Client: How does a small helical binder grip a surface that mixes greasy side chains with charges and exposed backbone? The target is an MmcQ-like protein from Gammaproteobacteria.

Target sequence: MQRTALIDYLAQLPEADSSFPFGPEAEVFKVSGKMFALVAHYNGEWRITLKGTPVDNIFLCEQFTGIIPGYHMNKQHWITVSLEQDVNASMICDLAKQSYTLVVSKLPKGERTRLQMLE

Starting minibinder: MTKKERLRELAAKAKRETGEAKFEALHEMISFILEHIDDDDGGELMTELERLREAIGDVDYSSVAFRVMYEPQ

The two are predicted to dock like this:
């Protein structure tokens, strides 16, 4: 998947904003102050780190070479997906949307309801 | 001690130290943030980190951050 297409997809999610708390080559995407995606270039490869459920994440890491646990994060809830291996662009976007939705689902009721109405 | 106070303490250590001690302080700072990324105040901690990163400078920070994020321990 092309990095610029992924960045455009993430930026179009309702009230998504981004910043660089870990340095200029790691773009963190947040909604209501909560991270849902991190896009970075590491070791010659573009990657996206995403939130998911522990059950889904275990399955994904087992089925795809291009999906690994998010090290030093809550590794049960975070995965890192290569943009350049066996996960296609459609699936990367689906996983990114699922991460956004999961993060929004944990927000306080007023903020959650408002954001879900914008979808 | 609050999470922000902990971050500031680690950043101050990282700023004043050199070599291995600087690396250890940066590693601990980044690990602390990643451990708390899902907390209710995770976004506030990332905002604080971004501000502190600017005060520390530069190349060593980014190198340590990527090693913590992407390398198994």
């Amino acid at each position: 998947m092309q990095r610029t297409a992924l960045i455009d997809y993430l930026a179009q999610l309702p009230e998504a904003d981004s910043s660089f708390p870990f340095g200029p080559e790691a773009e963190v995407f947040k909604v209501s102050g909560k991270m849902f995606a991190l896009v970075a270039h590491y070791n010659g490869e573009w990657r996206i780190t995403l939130k998911g459920t522990p059950v889904d994440n275990i399955f994904l890491c087992e089925q795809f070479t291009g999906i690994i646990p998010g090290y030093h994060m809550n590794k049960q809830h975070w995965i890192t997906v290569s943009l350049e291996q066996d996960v296609n662009a459609s699936m990367i976007c689906d996983l990114a949307k699922q991460s956004y939705t999961l993060v929004v689902s944990k927000l306080p009721k007023g903020e959650r309801t408002r954001l879900q109405m914008l979808e | 001690m609050t999470k922000k106070e902990r971050l500031r303490e680690l950043a101050a250590k990282a700023k004043r130290e050199t070599g291995e001690a600087k690396f250890e302080a940066l590693h601990e700072m980044i690990s602390f943030i990643l451990e708390h990324i899902d907390d209710d105040d995770g976004g506030e901690l990332m905002t604080e980190l971004e501000r502190l990163r600017e005060a520390i400078g530069d190349v060593d920070y980014s190198s340590v951050a990527f090693r913590v994020m992407y390398e198994p321990q």

Consultant: It has to cover nonpolar groups while giving polar ones partners to replace water. All structures and binding effects here are computed, not measured. I'll mark target residues as such; the rest are the binder's.

Client: M69 rests against target F22 and L38, and Q73 against target H72. What do M69V and Q73M do together?

Consultant: The design ranks lower than the start. V69 only grazes target L38 and Y71, and M73 hardly reaches target H72. Lost packing may be responsible, though neither mutation is isolated.

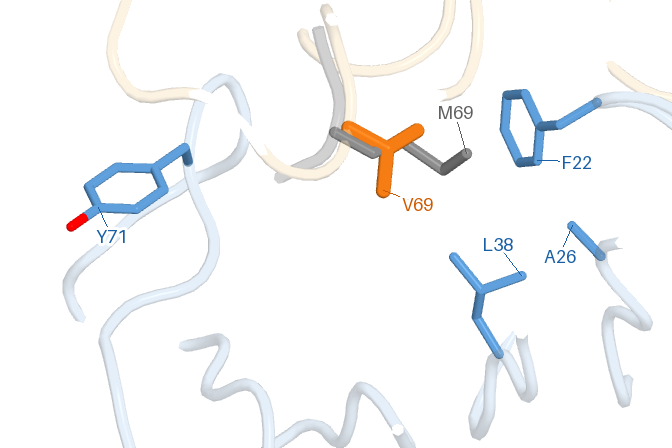
M69V near target F22, L38 and Y71, with the old side chain gray, the new one orange and target residues blue. The close-ups each come from a single predicted structure, whose polar contacts are dashed; the text follows the consensus of the predictions, so the two can differ.

Client: I33 touches target F22, and E71 hydrogen-bonds to target Y42. What about I33K with E71M?

Consultant: The calculation strongly disfavors them. No reliable bound arrangement emerges, so contacts cannot explain it. A charge beside a nonpolar ring and a lost hydrogen bond are both plausible costs.

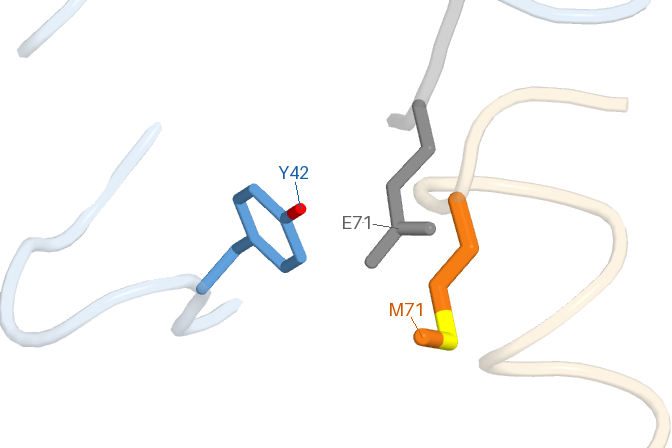
E71M beside target Y42.

Client: And V68N, where helix 4 leans on target H72?

Consultant: Predicted affinity is lower. Asparagine finds no lasting partner, although S31 picks up target H72. Valine's nonpolar surface probably suits that ring better.

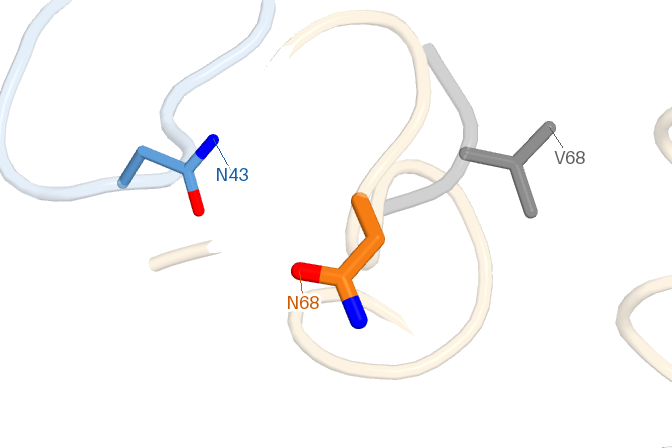
V68N near target N43, with the old binder overlaid on the new pose.

Client: L34, in helix 2, touches target F22, H72 and M73. How does L34F fare?

Consultant: It is expected to enhance affinity greatly, and becomes the working design. F34 meets target F22, L38 and M73, where its broader ring likely fills the hydrophobic patch more completely. Some packing by I33, M46 and L49 goes, but H27 reaches target H72, and hydrogen bonds form from D38 to target N74 and from R53 to the target P21 backbone.

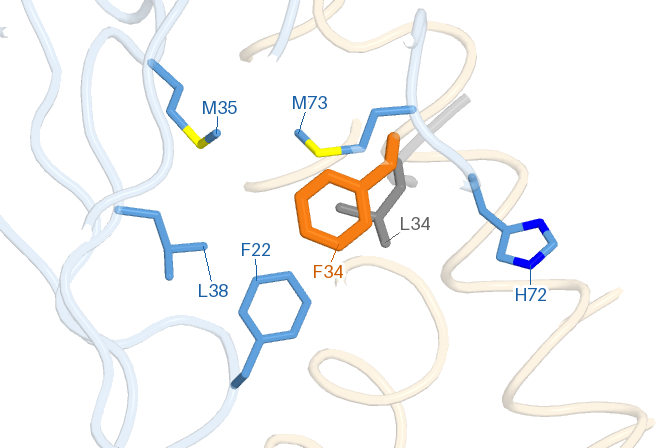
L34F among target F22, L38, H72 and M73.

Client: In helix 4, A65 contacts target F22, while F66 covers target E25, A26, A40 and Y42. What of A65L plus F66N?

Consultant: That pair is computed to be unfavorable. L65 still meets target F22. N66 keeps target Y42 and hydrogen-bonds to the target H41 backbone, apparently a poor exchange for the ring's wider coverage.

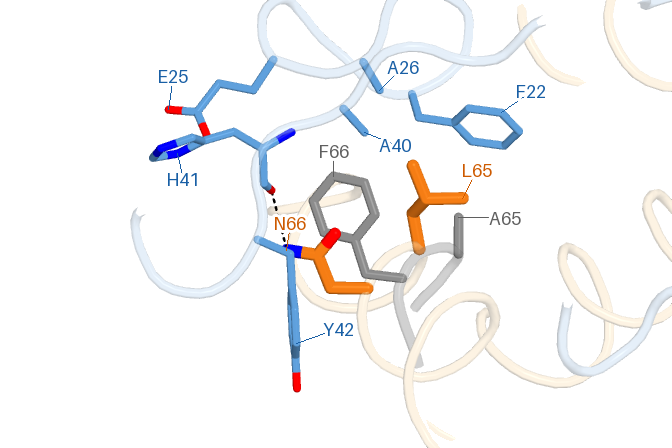
F66N and A65L near target F22, H41 and Y42.

Client: M46, in helix 3, lies against target P21 and F22, and S62 hydrogen-bonds to the latter's backbone. What happens with M46F and S62V?

Consultant: Predicted affinity is lower than the working design's. F46 adds target M35, while V62 trades serine's side-chain hydrogen bond for packing against target F22 and E25. These contacts don't reveal which mutation is costly.

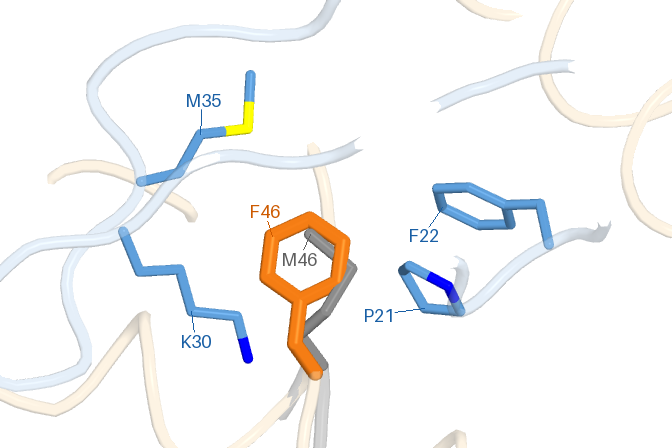
M46F among target P21, F22, K30 and M35.

Client: Suppose M46F comes with A65L, enlarging two residues that touch target F22?

Consultant: This also ranks lower. F46 again reaches target M35 and L65 stays on target F22, but S62 loses its hydrogen bonds there and F34 leaves target L38. The added bulk may displace its neighbors.

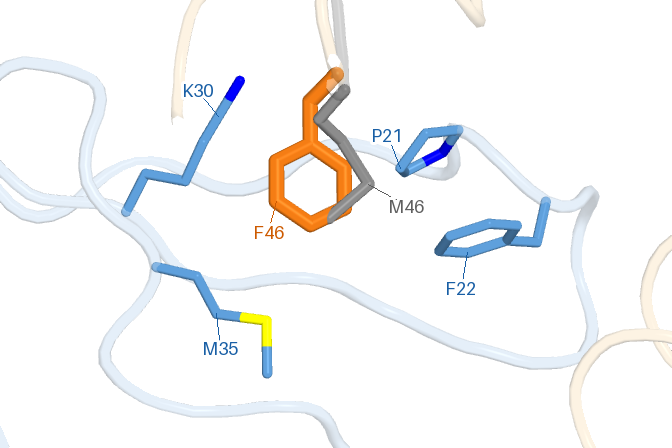
M46F beside target P21, F22 and M35.

Client: What does F66N do alone, replacing the ring that spans target E25, A26, A40 and Y42?

Consultant: It is expected to reduce affinity sharply. N66 again bonds to the target H41 backbone and packs only against target Y42, suggesting that the broad nonpolar face matters. The penalty is milder alongside A65L, for reasons the contacts leave unclear.

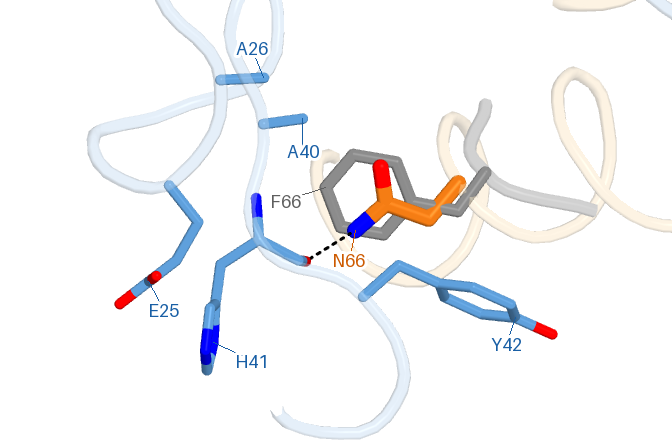
F66N near target E25, A26, A40, H41 and Y42.

Client: S62 bonds to the target F22 backbone, and M69 now touches target L38 and M73. How about S62V with M69V?

Consultant: The ranking is essentially unchanged, so the working design stays. V62 packs against target F22 and E25, V69 against target T49 and M73, and both keep their main-chain hydrogen bonds. The mutations could be neutral or could offset each other.

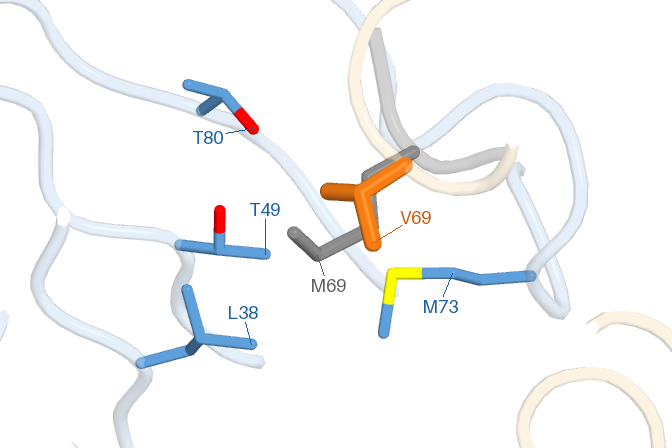
M69V among target L38, T49, M73 and T80.

Client: And M69V, at that same contact with target L38 and M73, paired with H27Y, where helix 2 meets target H72?

Consultant: This is favored by the calculation, and both mutations join L34F in the working design. Y27 only brushes target H72, while V69 keeps target M73 and its backbone bond to target Y71. S62 swaps its side-chain bond from target F22 to target E25, and the P72 backbone bonds to target H72. The benefit may come from this resettling, and can't be assigned to either mutation alone.

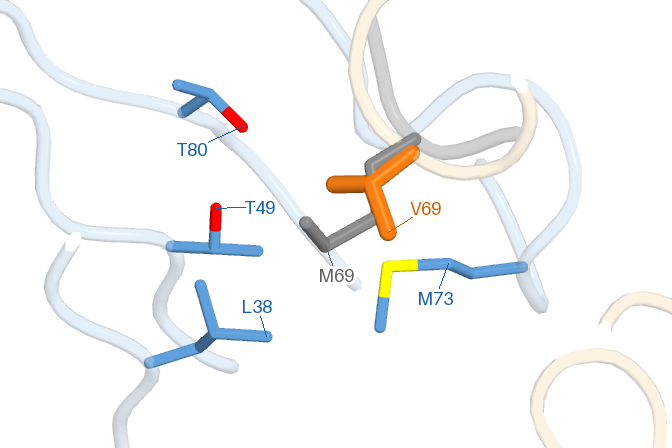
M69V beside target L38, T49 and M73.

Client: R53, in helix 3, hydrogen-bonds to the backbone of target F20 and P21 and rests on that proline. What about R53E?

Consultant: Predicted affinity is much lower. E53 scarcely reaches target P21 and F22. Glutamate is shorter and cannot donate hydrogen bonds to backbone carbonyls, which its negative charge probably repels as well.

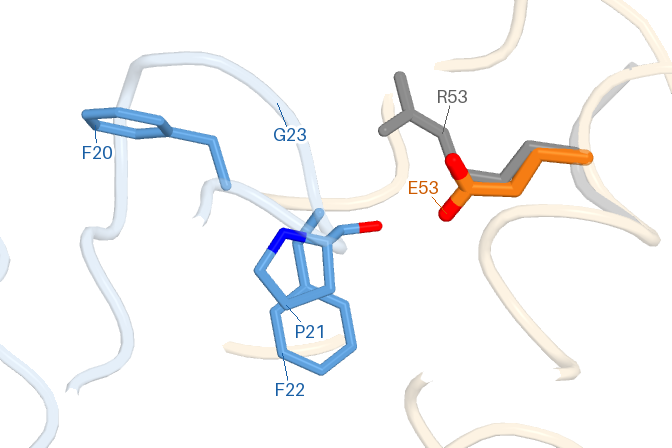
R53E beside target F20, P21, F22 and G23.

Client: E35 skims target H72, and L49 presses on target F22. What follows from E35V and L49V?

Consultant: They are computed to be unfavorable. V35 remains peripheral, and V49 makes only glancing contact with target P21 and F22. Shortening the leucine seems the likelier cause, although valine is also a poor helix former at either position.

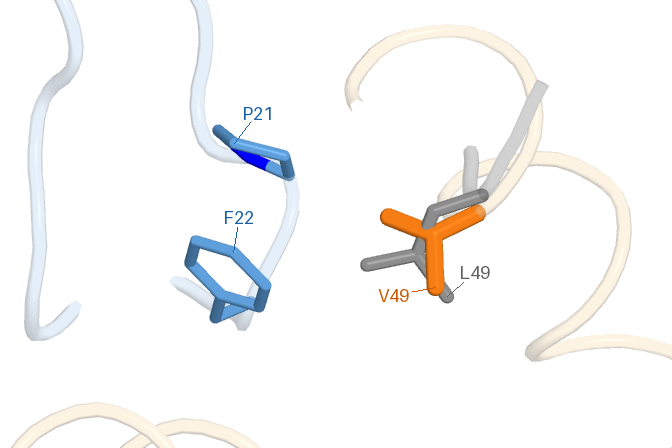
L49V beside target P21 and F22.

Client: V69 touches target M73 and bonds to the target Y71 backbone. How does V69W compare?

Consultant: It ranks lower. Tryptophan keeps both contacts and adds target F22, A26 and L38, but F34 loses target L38 and D38 loses its backbone bond to target K34. The large ring seems to compete for space that is already well used.

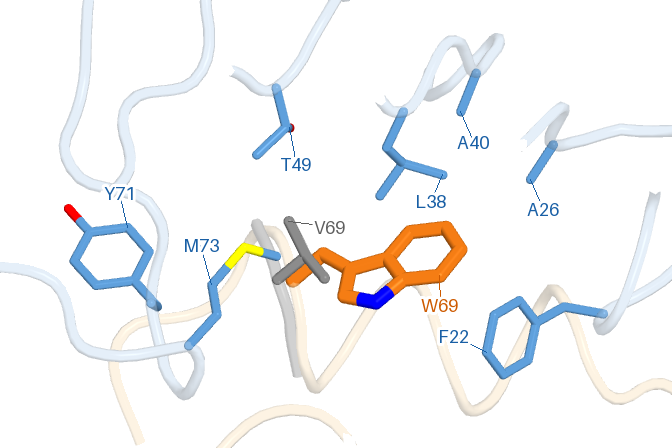
V69W among target F22, A26, L38, Y71 and M73.

Client: What about R53Q with A65I, where arginine holds the backbone of target F20 and P21, and alanine meets target F22?

Consultant: The calculation heavily disfavors this design. Q53 keeps only the bond to target P21. I65 still touches target F22, but S62 loses its packing and main-chain bond there. Shorter reach and crowding may both contribute.

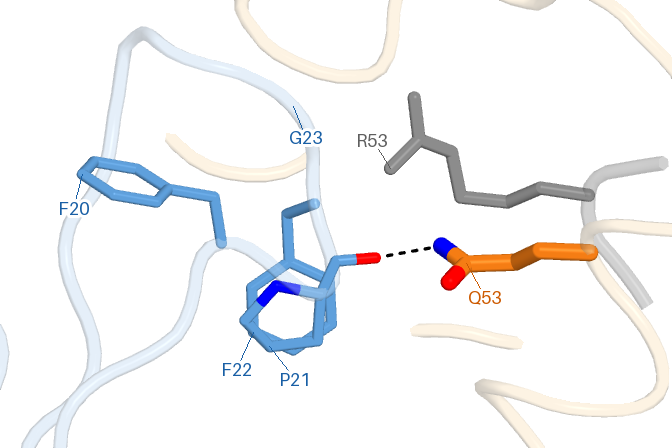
R53Q near target F20, P21 and F22.

Client: A55 has no stable target partner, while V69 sits against target M73. What do A55E and V69M give?

Consultant: They are expected to reduce affinity. E55 stays unengaged, M69 contacts target L38 instead of target M73, and V68 loses its backbone bond to target H72. That fits a preference for valine in this setting, though an indirect effect of A55E remains possible.

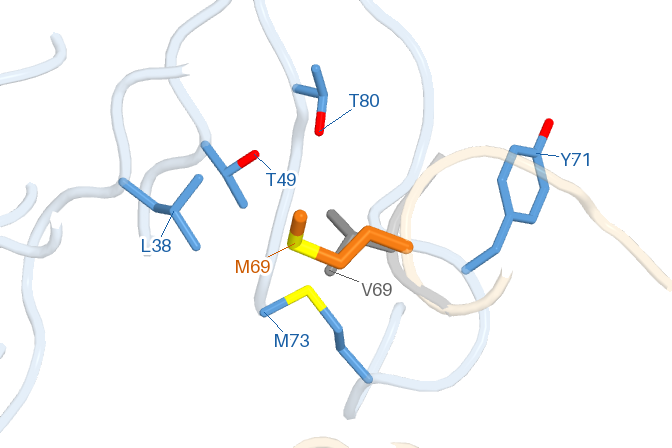
V69M among target L38, Y71 and M73.

Client: And R53L, at the arginine that bonds to target F20 and P21?

Consultant: Predicted affinity is lower. Leucine makes neither hydrogen bond and only skirts target P21 and F22. It costs less than glutamate, perhaps because it brings no negative charge toward the carbonyls.

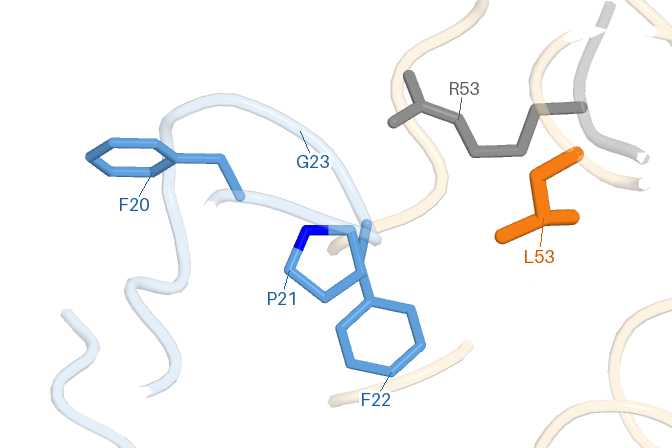
R53L alongside target F20, P21 and F22.

Client: P72, in the binder's tail, lies on target Y71, with its backbone bonded to target H72. What does P72I do?

Consultant: It ranks far lower. I72 still touches target Y71, but both it and V68 lose their backbone bonds to target H72. Proline's rigidity probably holds the tail in shape for those bonds.

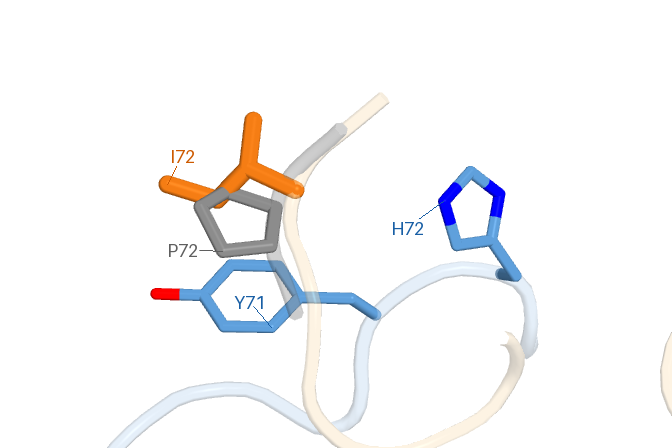
P72I beside target Y71 and H72.

Client: F34 contacts target F22, L38 and M73, and F66 contacts target E25, A26, A40 and Y42. What about F34W with F66Y?

Consultant: The pair is computed to be highly unfavorable. W34 adds target M35, and Y66 adds target H41 and a bond to the target E25 backbone. Meanwhile, D38 loses its bond to target N74, and S62 its bond to target E25. Larger rings may disturb the surrounding fit, but their effects can't be separated.

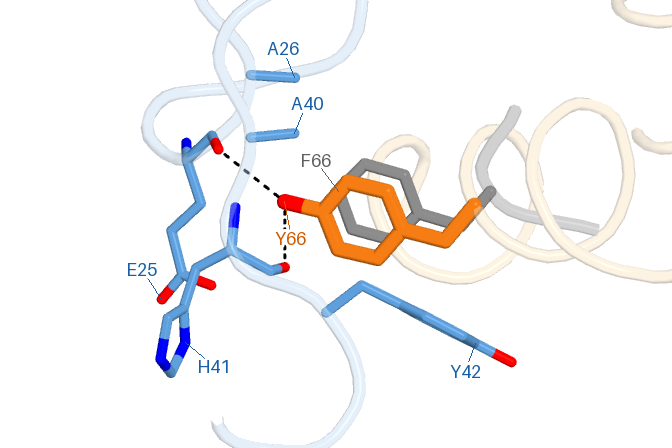
F66Y among target E25, A26, A40, H41 and Y42.

Client: Which design comes out best overall?

Consultant: The one carrying H27Y, L34F and M69V. Its predicted affinity is much higher than the start's, and its interface is modelled with confidence.

Final sequence: MTKKERLRELAAKAKRETGEAKFEALYEMISFIFEHIDDDDGGELMTELERLREAIGDVDYSSVAFRVVYEPQ

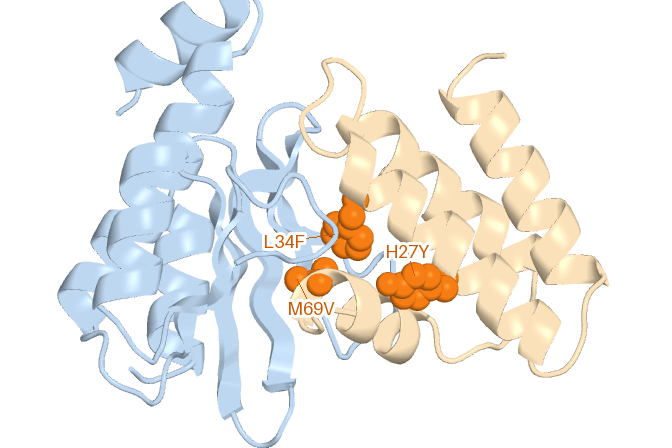
The final complex, with the target pale blue, the binder pale orange and the side chains that differ from the start as orange spheres.

Client: So what does this target want from a binder?

Consultant: The predictions favor a nonpolar cradle around target F22, built from I30, F34, M46, L49, Y61 and A65, with phenylalanine at 34 the clearest gain. They also favor phenylalanine at 66 against target A40 and Y42, and a long hydrogen-bond donor, arginine, at 53 for the backbone of target F20 and P21. Along target Y71 and H72, they prefer nonpolar V68, rigid P72 and, less certainly, compact V69. D38 makes a salt bridge to target K51 and bonds to target N74 and W78, though no mutation tests it.

The calculations argue against an acid at 53, asparagine at 66 or 68, and tryptophan at 69. Designs with more bulk at 46 or 65, or less at 49, also rank lower, although those mutations come only in pairs. On this surface, an extra contact is seldom predicted to pay when it unsettles the packing and hydrogen bonds nearby.